User: The target is a cupin domain-containing protein from Hyphomicrobiales.

Target sequence: MPRRDAGRSIALEEIKWRTWNDRIRGSVPGVSWGSLFTVEEAPGMGLVEIAPGCELPKHHHTPSEVYCVLRGTGTVRIYNKAHDLAPGTTVYIPSNSTHVTINTGDTPLLILYTFPHAAFAEVDYVIDA

Starting antibody Fv: VH: EVKLEESGGGLVQPGGSMKLSCAASGFNFKNYWFDWVRQSPEKGLEWVAEIVDLGDGDAIHYAESVKGRFTVSRDDSKSSVYLQMNSLRAEDTGIYYCSGVNFHYWGQGTLVTVSA VL: QVVLTQSPGIMSASPGEKVTITCSASSSVDKMYWFQQKPGTSPKLWIYSTSNLKSGVPARFRGSGSGTSYSLTISRMEAEDAATYYCQQEHDYIYTFGGGTKLEIK

Predicted complex (target, then binder):
């Protein structure tokens, strides 16, 4: 018989961190990420950590996204408007909106990111020139 | 280390033109957006223009006092931002700063003097 | 566009005194930014999004306010705090600064 899905939990300390990579340019300095849940199984969730003075480069993707800032400070520009980031800040990033996230502080910027549930799709990050 | 360095200031007669440059280094220029801010004893700090690279073009905004006379531009290959100033007036005199990423970074400024 | 009026224009404070600088907006704004400038130097972002201190800014500084009334407070004045302070806001992609407050040490 197939097993029933009883769910699962993941503590922040259990995250398997990976370097964030641009398929064209390779690893992005000072940016690490770790998946919590994929869009196939739940609302997609993960963590991104950006070192001081570093940025997650300008990109866009079809699914909308929400950030929740857990630690640190910085700024995200969505299209042509900048938004300040501080612990507890949540940010709505509309579908296909170009955005760039910059750590303008002096401590790591830790963000919980989320995507809508999608049956068969992974989020394709399109890096903008 | 992020660095912004303005250049191109100097003395110019009313009605003249001048082009300022802002050289940027220490970061990935194409991910940043920039503002020009000027300062004079009479007016204090005054925002002039903003340029944001959207990927498929630029979003550009000007202060009302400079619309039609000033043009901001950027050149990613040279990591530089420019301010073309035409039809200059005495009230345009001041120190012009290049600022980046929502005013988190500032250059040292370049002096523009508009005088007969 | 939104006009920012700072008060006072010039003030003096002795070491250890509490200092309050105000910024009044001609219409409601969502957040206020503050810059510190010392003679011969570029402005520095000091307080962003109303109440967040830029890294390296001493904890004696505080930003507060909402709507049309915002303030920068120094809990205990120190000689190094003598500077000109400017408030700033953005509305519809247009930025405006206040006229500045020159803070002097007695």
């Amino acid at each position: 018989m197939p097993r029933r899905d009883a769910g699962r939990s993941i503590a922040l300390e259990e995250i398997k961190w990976r370097t964030w990579n641009d398929r064209i340019r390779g690893s992005v300095p000072g940016v690490s990420w770790g998946s919590l849940f994929t869009v196939e199984e739940a609302p997609g969730m993960g963590l991104v950590e950006i070192a001081p003075g570093c940025e997650l480069p300008k990109h866009h993707h079809t699914p909308s996204e929400v950030y929740c800032v857990l630690r640190g400070t910085g700024t995200v520009r969505i299209y042509n408007k900048a938004h300040d980031l501080a612990p507890g800040t949540t940010v709505y990033i509309p579908s296909n909106s170009t955005h760039v996230t910059i750590n303008t502080g002096d401590t790591p910027l830790l963000i919980l990111y989320t995507f809508p549930h999608a049956a068969f799709a992974e989020v394709d990050y399109v890096i903008d020139a | 280390e992020v660095k912004l360095e303005e250049s191109g200031g100097g003395l110019v007669q009313p009605g003249g033109s001048m082009k300022l440059s802002c050289a940027a280094s220490g970061f990935n220029f194409k991910n940043y957006w920039f503002d020009w801010v000027r300062q004079s004893p009479e007016k204090g700090l005054e925002w002039v223009a903003e340029i944001v690279d959207l990927g498929d073009g630029d979003a550009i905004h000007y202060a009302e006092s400079v619309k039609g006379r000033f043009t901001v531009s950027r050149d990613d290959s040279k990591s530089s931002v420019y301010l073309q100033m035409n039809s200059l007036r005495a009230e345009d005199t001041g120190i012009y700063y290049c600022s980046g990423v929502n005013f988190h970074y500032w250059g040292q400024g370049t002096l523009v003097t508009v005088s007969a | 566009q939104v006009v920012l009026t700072q008060s006072p224009g010039i003030m003096s404070a002795s070491p250890g005194e509490k200092v309050t600088i105000t910024c009044s907006a001609s219409s409601s704004v969502d957040k206020m930014y503050w810059f510190q400038q010392k003679p011969g130097t570029s402005p520095k972002l000091w307080i962003y999004s109303t109440s967040n201190l830029k890294s390296g800014v001493p904890a004696r500084f505080r930003g507060s306010g909402s709507g049309t009334s915002y303030s920068l407070t120094i809990s205990r004045m120190e000689a190094e705090d003598a500077a000109t302070y400017y408030c700033q806001q953005e509305h519809d992609y247009i930025y405006t600064f206040g006229g500045g407050t020159k803070l002097e040490i007695k």

All structures and binding outcomes discussed here come from computation rather than measurement.

The first mutant has lysine in place of H:His104, which rests against target Thr104 (H: and L: mark the sequentially numbered heavy and light chains; target residues have no prefix). What happens?

Model: Predicted binding is far weaker, and no reliable pose emerges. A long, charged side chain may fit poorly where the compact ring sits.

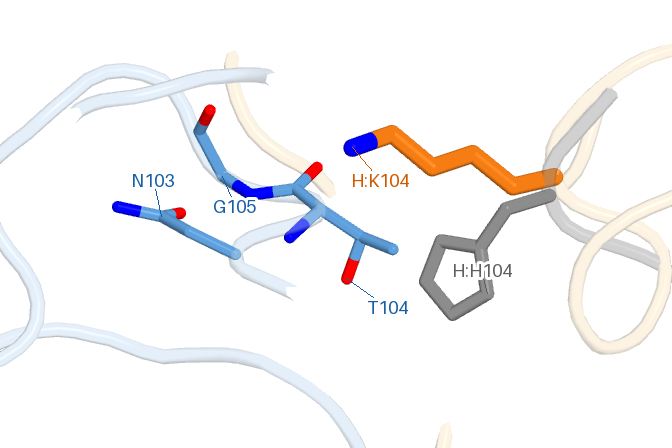
Lysine in place of H:His104, overlaid on the earlier pose near Asn103, Thr104 and Gly105, with the old side chain gray, the new orange and the target blue. Here and below, any dashes link polar atoms that lie close in one sampled model; the description keeps to bonds found in a majority of the models.

User: What about tyrosine in place of H:Asn28, leucine in place of H:Val52, tyrosine in place of H:Asn102 and asparagine in place of L:Ser55? The originals respectively graze Glu55 and contact Arg77, Ala82 and Asp106.

Model: Together they make predicted binding much weaker. The pose is uncertain, and no single mutation can be blamed.

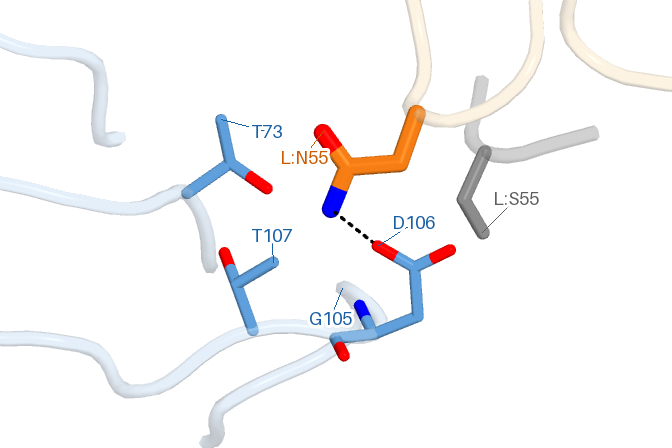
Asparagine in place of L:Ser55, near Gly105 and Asp106.

User: And glycine in place of H:Ala59, which brushes Asn80, with phenylalanine in place of L:Ser49, which lies against Asp84?

Model: This mutant is predicted to bind far more weakly. Its contacts are unclear, though the ring might crowd Asp84 or glycine might loosen CDR-H2.

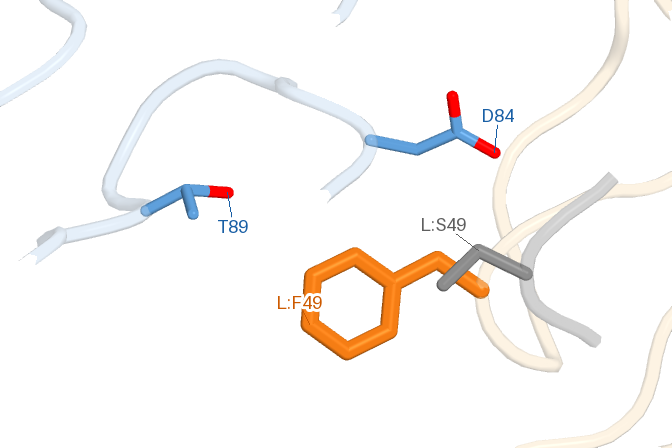
Phenylalanine in place of L:Ser49, near Asp84 and Thr89.

User: H:Trp33 covers Thr75, Arg77, Ala82 and Ile102, while L:Tyr33 hydrogen-bonds to Asp84. What about phenylalanine in place of H:Trp33 and arginine in place of L:Tyr33?

Model: Much weaker binding is predicted, without a dependable pose. Altering both aromatic contacts may disrupt packing.

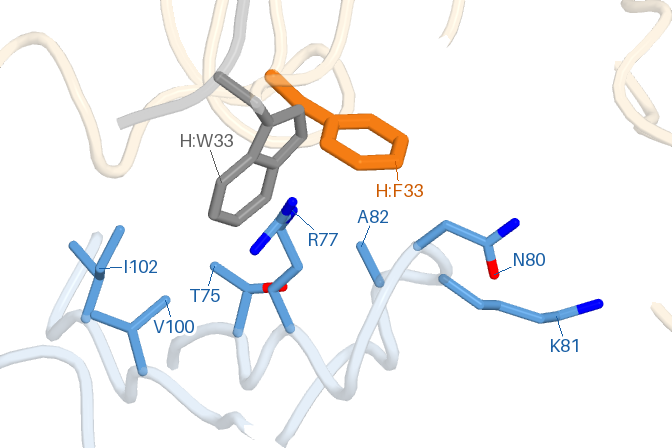
Phenylalanine in place of H:Trp33, near Thr75, Arg77, Ala82 and Ile102.

User: How about glutamine in place of both H:Trp33, on that same patch, and H:His104, against Thr104?

Model: Predicted binding is again far weaker, so the starting design remains the current lead. The geometry is unresolved, but flexible amides probably replace ring surfaces poorly.

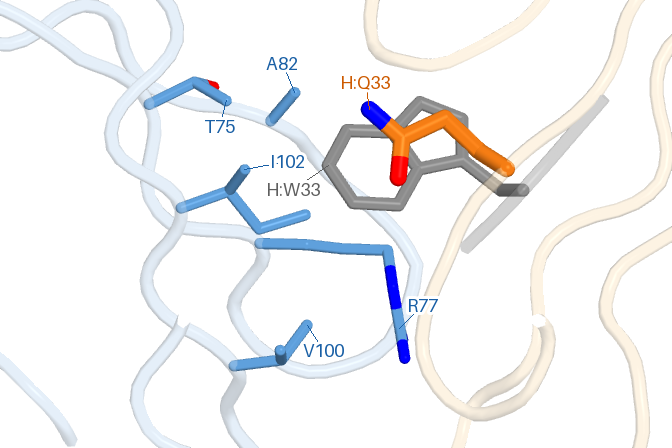
Glutamine in place of H:Trp33, overlaid on the earlier pose near Arg77 and Ile102.

User: What does phenylalanine in place of L:Tyr48 do? This framework tyrosine touches Thr73 and Asp84, hydrogen-bonding to the former.

Model: It strengthens predicted binding, and the mutant becomes the current lead. The ring keeps both contacts without the hydrogen bond, while L:Ser55 gains one to the Asp106 backbone. The ring seems to matter more than the hydroxyl.

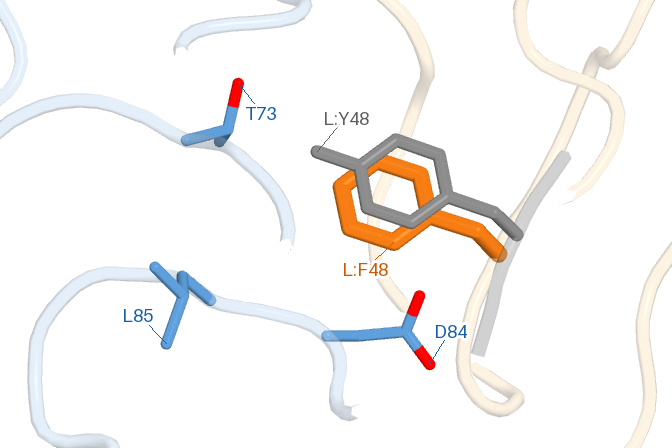
Phenylalanine in place of L:Tyr48, near Thr73 and Asp84.

User: Next come aspartate in place of H:Val52, asparagine in place of L:Ser49, glutamate in place of L:His91 and lysine in place of L:Tyr93. The valine touches Arg77, the serine touches Asp84, the histidine has no steady partner, and the tyrosine hydrogen-bonds to Asn80.

Model: Predicted binding is stronger, and all four join the current lead. H:Asp52 forms a salt bridge with Arg77, and L:Asn49 hydrogen-bonds to the Asp84 backbone. L:Lys93 bonds to the Asn80 backbone, though it sits near the similarly charged Arg77.

Elsewhere, Lys58 loses hydrogen bonds to the heavy-chain backbone but pairs with H:Asp56, and H:Asp58 bonds to Asn80. Matching an acidic CDR-H2 to this basic patch plausibly helps, although no mutation is isolated.

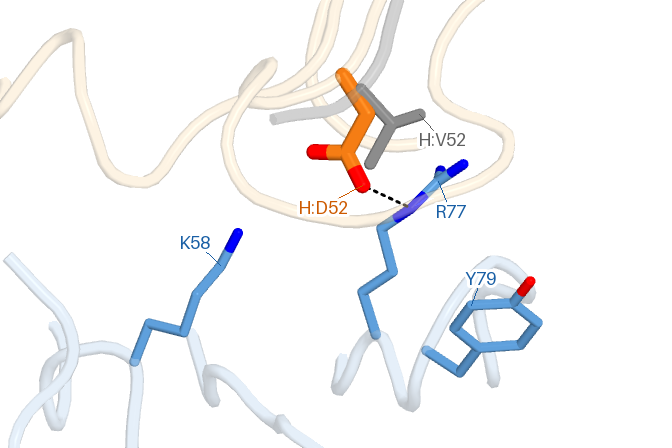
Aspartate in place of H:Val52, near Lys58, Arg77 and Tyr79.

User: What about glutamate in place of H:Asp56, which engages Lys58 and Thr98, plus asparagine in place of H:Tyr105, which leans on Thr104?

Model: Predicted binding is essentially unchanged, so the current lead stays. Glutamate keeps the Thr98 hydrogen bond but loses the Lys58 salt bridge, and asparagine makes no lasting contact. Those lost contacts may be dispensable.

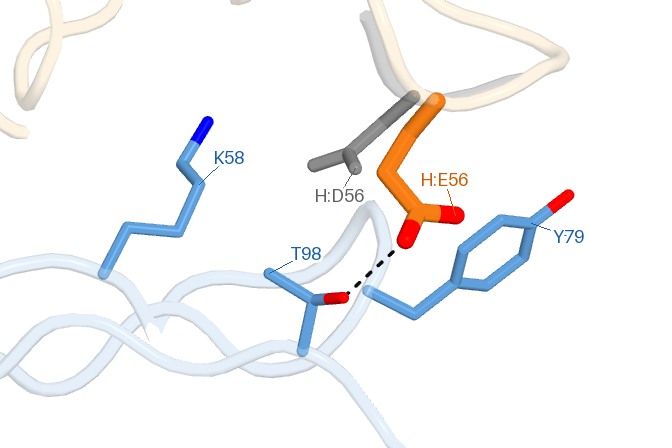
Glutamate in place of H:Asp56, near Lys58 and Thr98.

User: Suppose valine returns in place of H:Asp52, Arg77's partner, and tyrosine in place of L:Phe48, now touching Thr73, Asp84 and Ala86?

Model: The double reversal weakens predicted binding. Valine touches Arg77 without a salt bridge, tyrosine retains only Asp84, and the H:Asp56 and H:Asp58 links to Lys58 and Asn80 disappear. This fits a role for charge pairing, but either reversal could contribute.

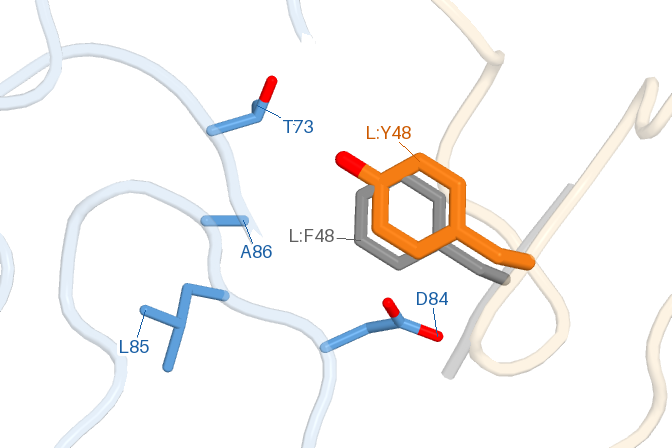
Tyrosine in place of L:Phe48, near Thr73, Asp84 and Ala86.

User: And glutamine in place of H:Trp33 alone, where the ring spans Thr75, Arg77, Ala82 and Ile102?

Model: Binding is predicted to be weaker. Glutamine hydrogen-bonds to Arg77, but the packing goes, as does a salt bridge from H:Glu50 to Arg77. A polar contact apparently cannot replace the broad ring.

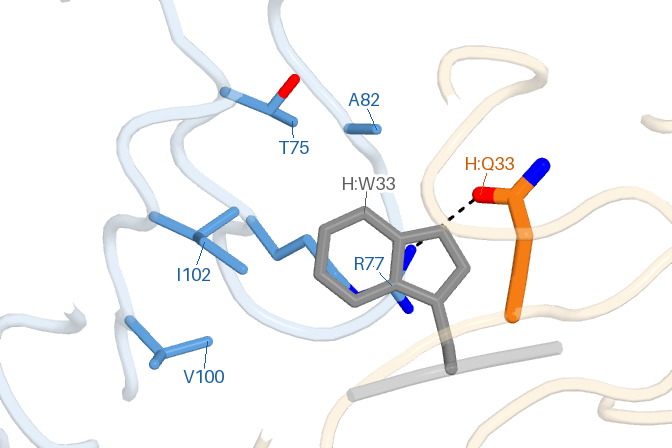
Glutamine in place of H:Trp33, near Thr75, Arg77, Ala82 and Ile102.

User: Consider arginine in place of H:Tyr32, proline in place of H:Gly57, asparagine in place of H:His104 and serine in place of L:Asn49. The tyrosine contacts Ile102 and the glycine skims Tyr79. The histidine now hydrogen-bonds to Thr75 and Asp84, and L:Asn49 to the Asp84 backbone.

Model: This combination has weaker predicted binding. Arginine keeps Ile102, pairs with Glu55 and bonds to the Gly53 backbone, while proline meets Tyr79. However, H:Asn104 and L:Ser49 merely rest against Thr104 and Asp84, respectively. The lost hydrogen bonds may outweigh the gains.

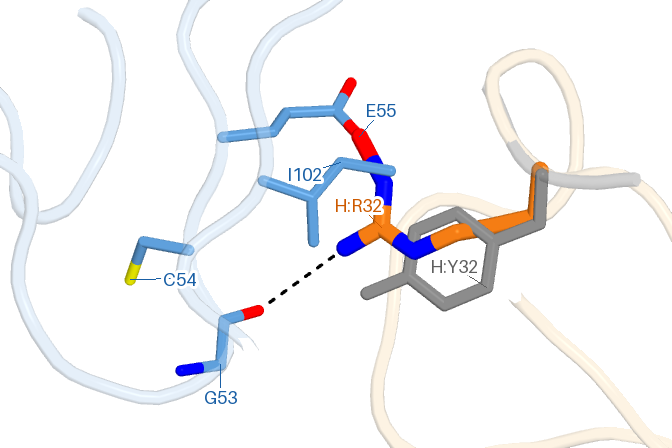
Arginine in place of H:Tyr32, near Gly53, Glu55 and Ile102.

User: What if glutamine goes in place of both H:Trp33, over the Arg77 patch, and H:Glu50, which pairs with that arginine?

Model: Predicted binding is weaker than the current lead's. H:Gln33 hydrogen-bonds to Arg77, while H:Gln50 has no stable target partner. Lost ring packing and charge pairing are the likely costs, though the second mutation's share is unclear.

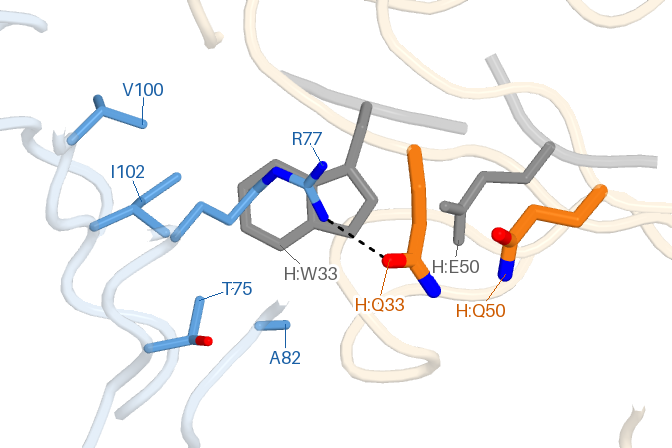
Glutamine in place of H:Trp33 and H:Glu50, near Thr75 and Arg77.

User: How about isoleucine in place of H:Phe27, which has no steady target contact, and tyrosine in place of H:Asn28, which grazes Arg25 and Glu55?

Model: Stronger predicted binding makes this the current lead. Tyrosine lies against Arg25, plausibly because aromatic rings suit arginine's flat charged group. Isoleucine makes no regular target contact, so any effect from it is probably indirect.

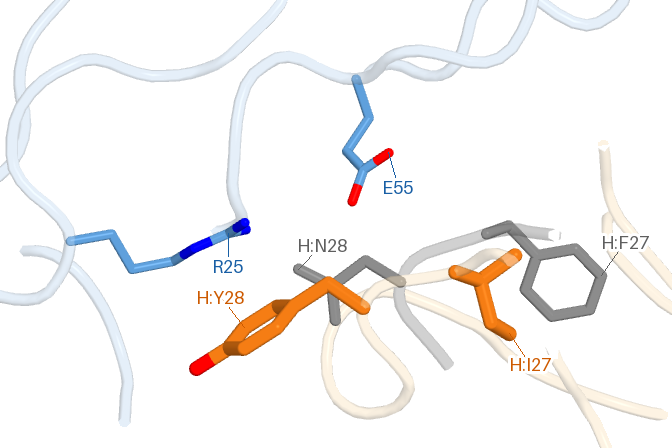
Isoleucine in place of H:Phe27 and tyrosine in place of H:Asn28, with Arg25 and Glu55.

User: And aspartate in place of H:Asn31, with phenylalanine in place of L:Tyr95? The asparagine touches Val100 and hydrogen-bonds to Glu55 and the Lys58 backbone; the tyrosine lacks a steady target partner.

Model: Predicted binding is stronger, and both are kept. Aspartate retains the Val100 and Lys58 contacts and forms a salt bridge with Arg25. That may outweigh repulsion from Glu55 and the hydrogen bonds to it lost here and at H:Tyr32. L:Phe95 makes no persistent contact, but an indirect contribution remains possible.

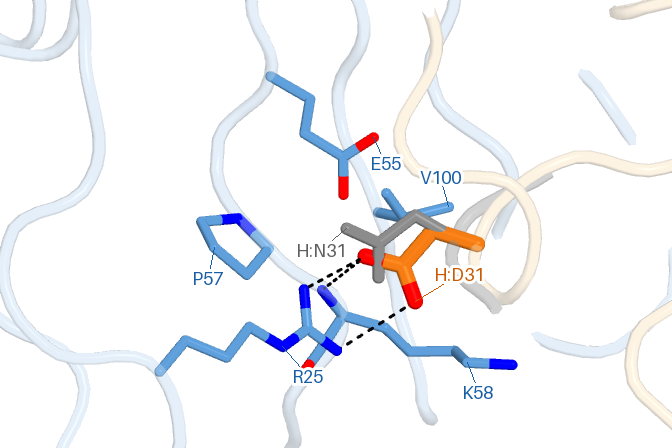
Aspartate in place of H:Asn31, near Arg25, Glu55, Lys58 and Val100.

User: Which design is best overall?

Model: That last mutant, whose predicted binding is far stronger than the starting design's, with a confidently modelled interface. It carries H:Ile27, H:Tyr28, H:Asp31, H:Asp52, L:Phe48, L:Asn49, L:Glu91, L:Lys93 and L:Phe95.

Its sequence: VH: EVKLEESGGGLVQPGGSMKLSCAASGIYFKDYWFDWVRQSPEKGLEWVAEIDDLGDGDAIHYAESVKGRFTVSRDDSKSSVYLQMNSLRAEDTGIYYCSGVNFHYWGQGTLVTVSA VL: QVVLTQSPGIMSASPGEKVTITCSASSSVDKMYWFQQKPGTSPKLWIFNTSNLKSGVPARFRGSGSGTSYSLTISRMEAEDAATYYCQQEEDKIFTFGGGTKLEIK

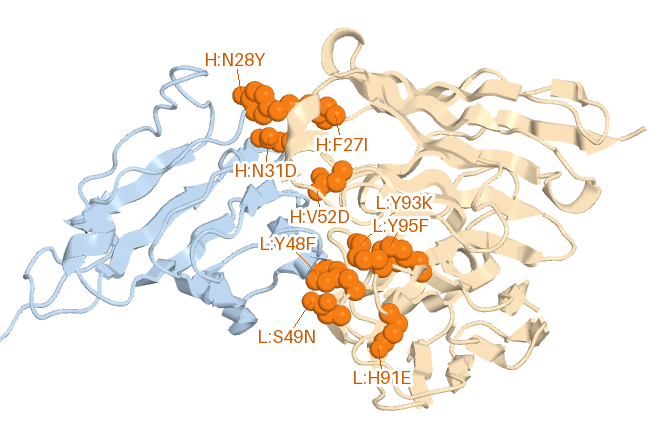
The final complex, with the target pale blue, the binder pale orange and side chains that differ from the start as orange spheres.

User: What does this target want from a binder?

Model: The predictions favor a broad aromatic contact surrounded by complementary charges. H:Trp33 covers Thr75, Arg77, Ala82 and Ile102. Acidic side chains meet the target's basic ones: H:Asp31 at Arg25, H:Glu50 and H:Asp52 at Arg77, H:Asp53 at Lys58, and L:Glu90 at Lys81.

Around Asp84, they favor hydrogen bonds from H:Asn102, H:His104, L:Tyr33 and L:Asn49, alongside the nonpolar ring of L:Phe48. Many of these preferences rest on grouped mutations or modelled contacts alone.

The clearest things to avoid are glutamine in place of H:Trp33 and lysine in place of H:His104, since each weakens predicted binding on its own.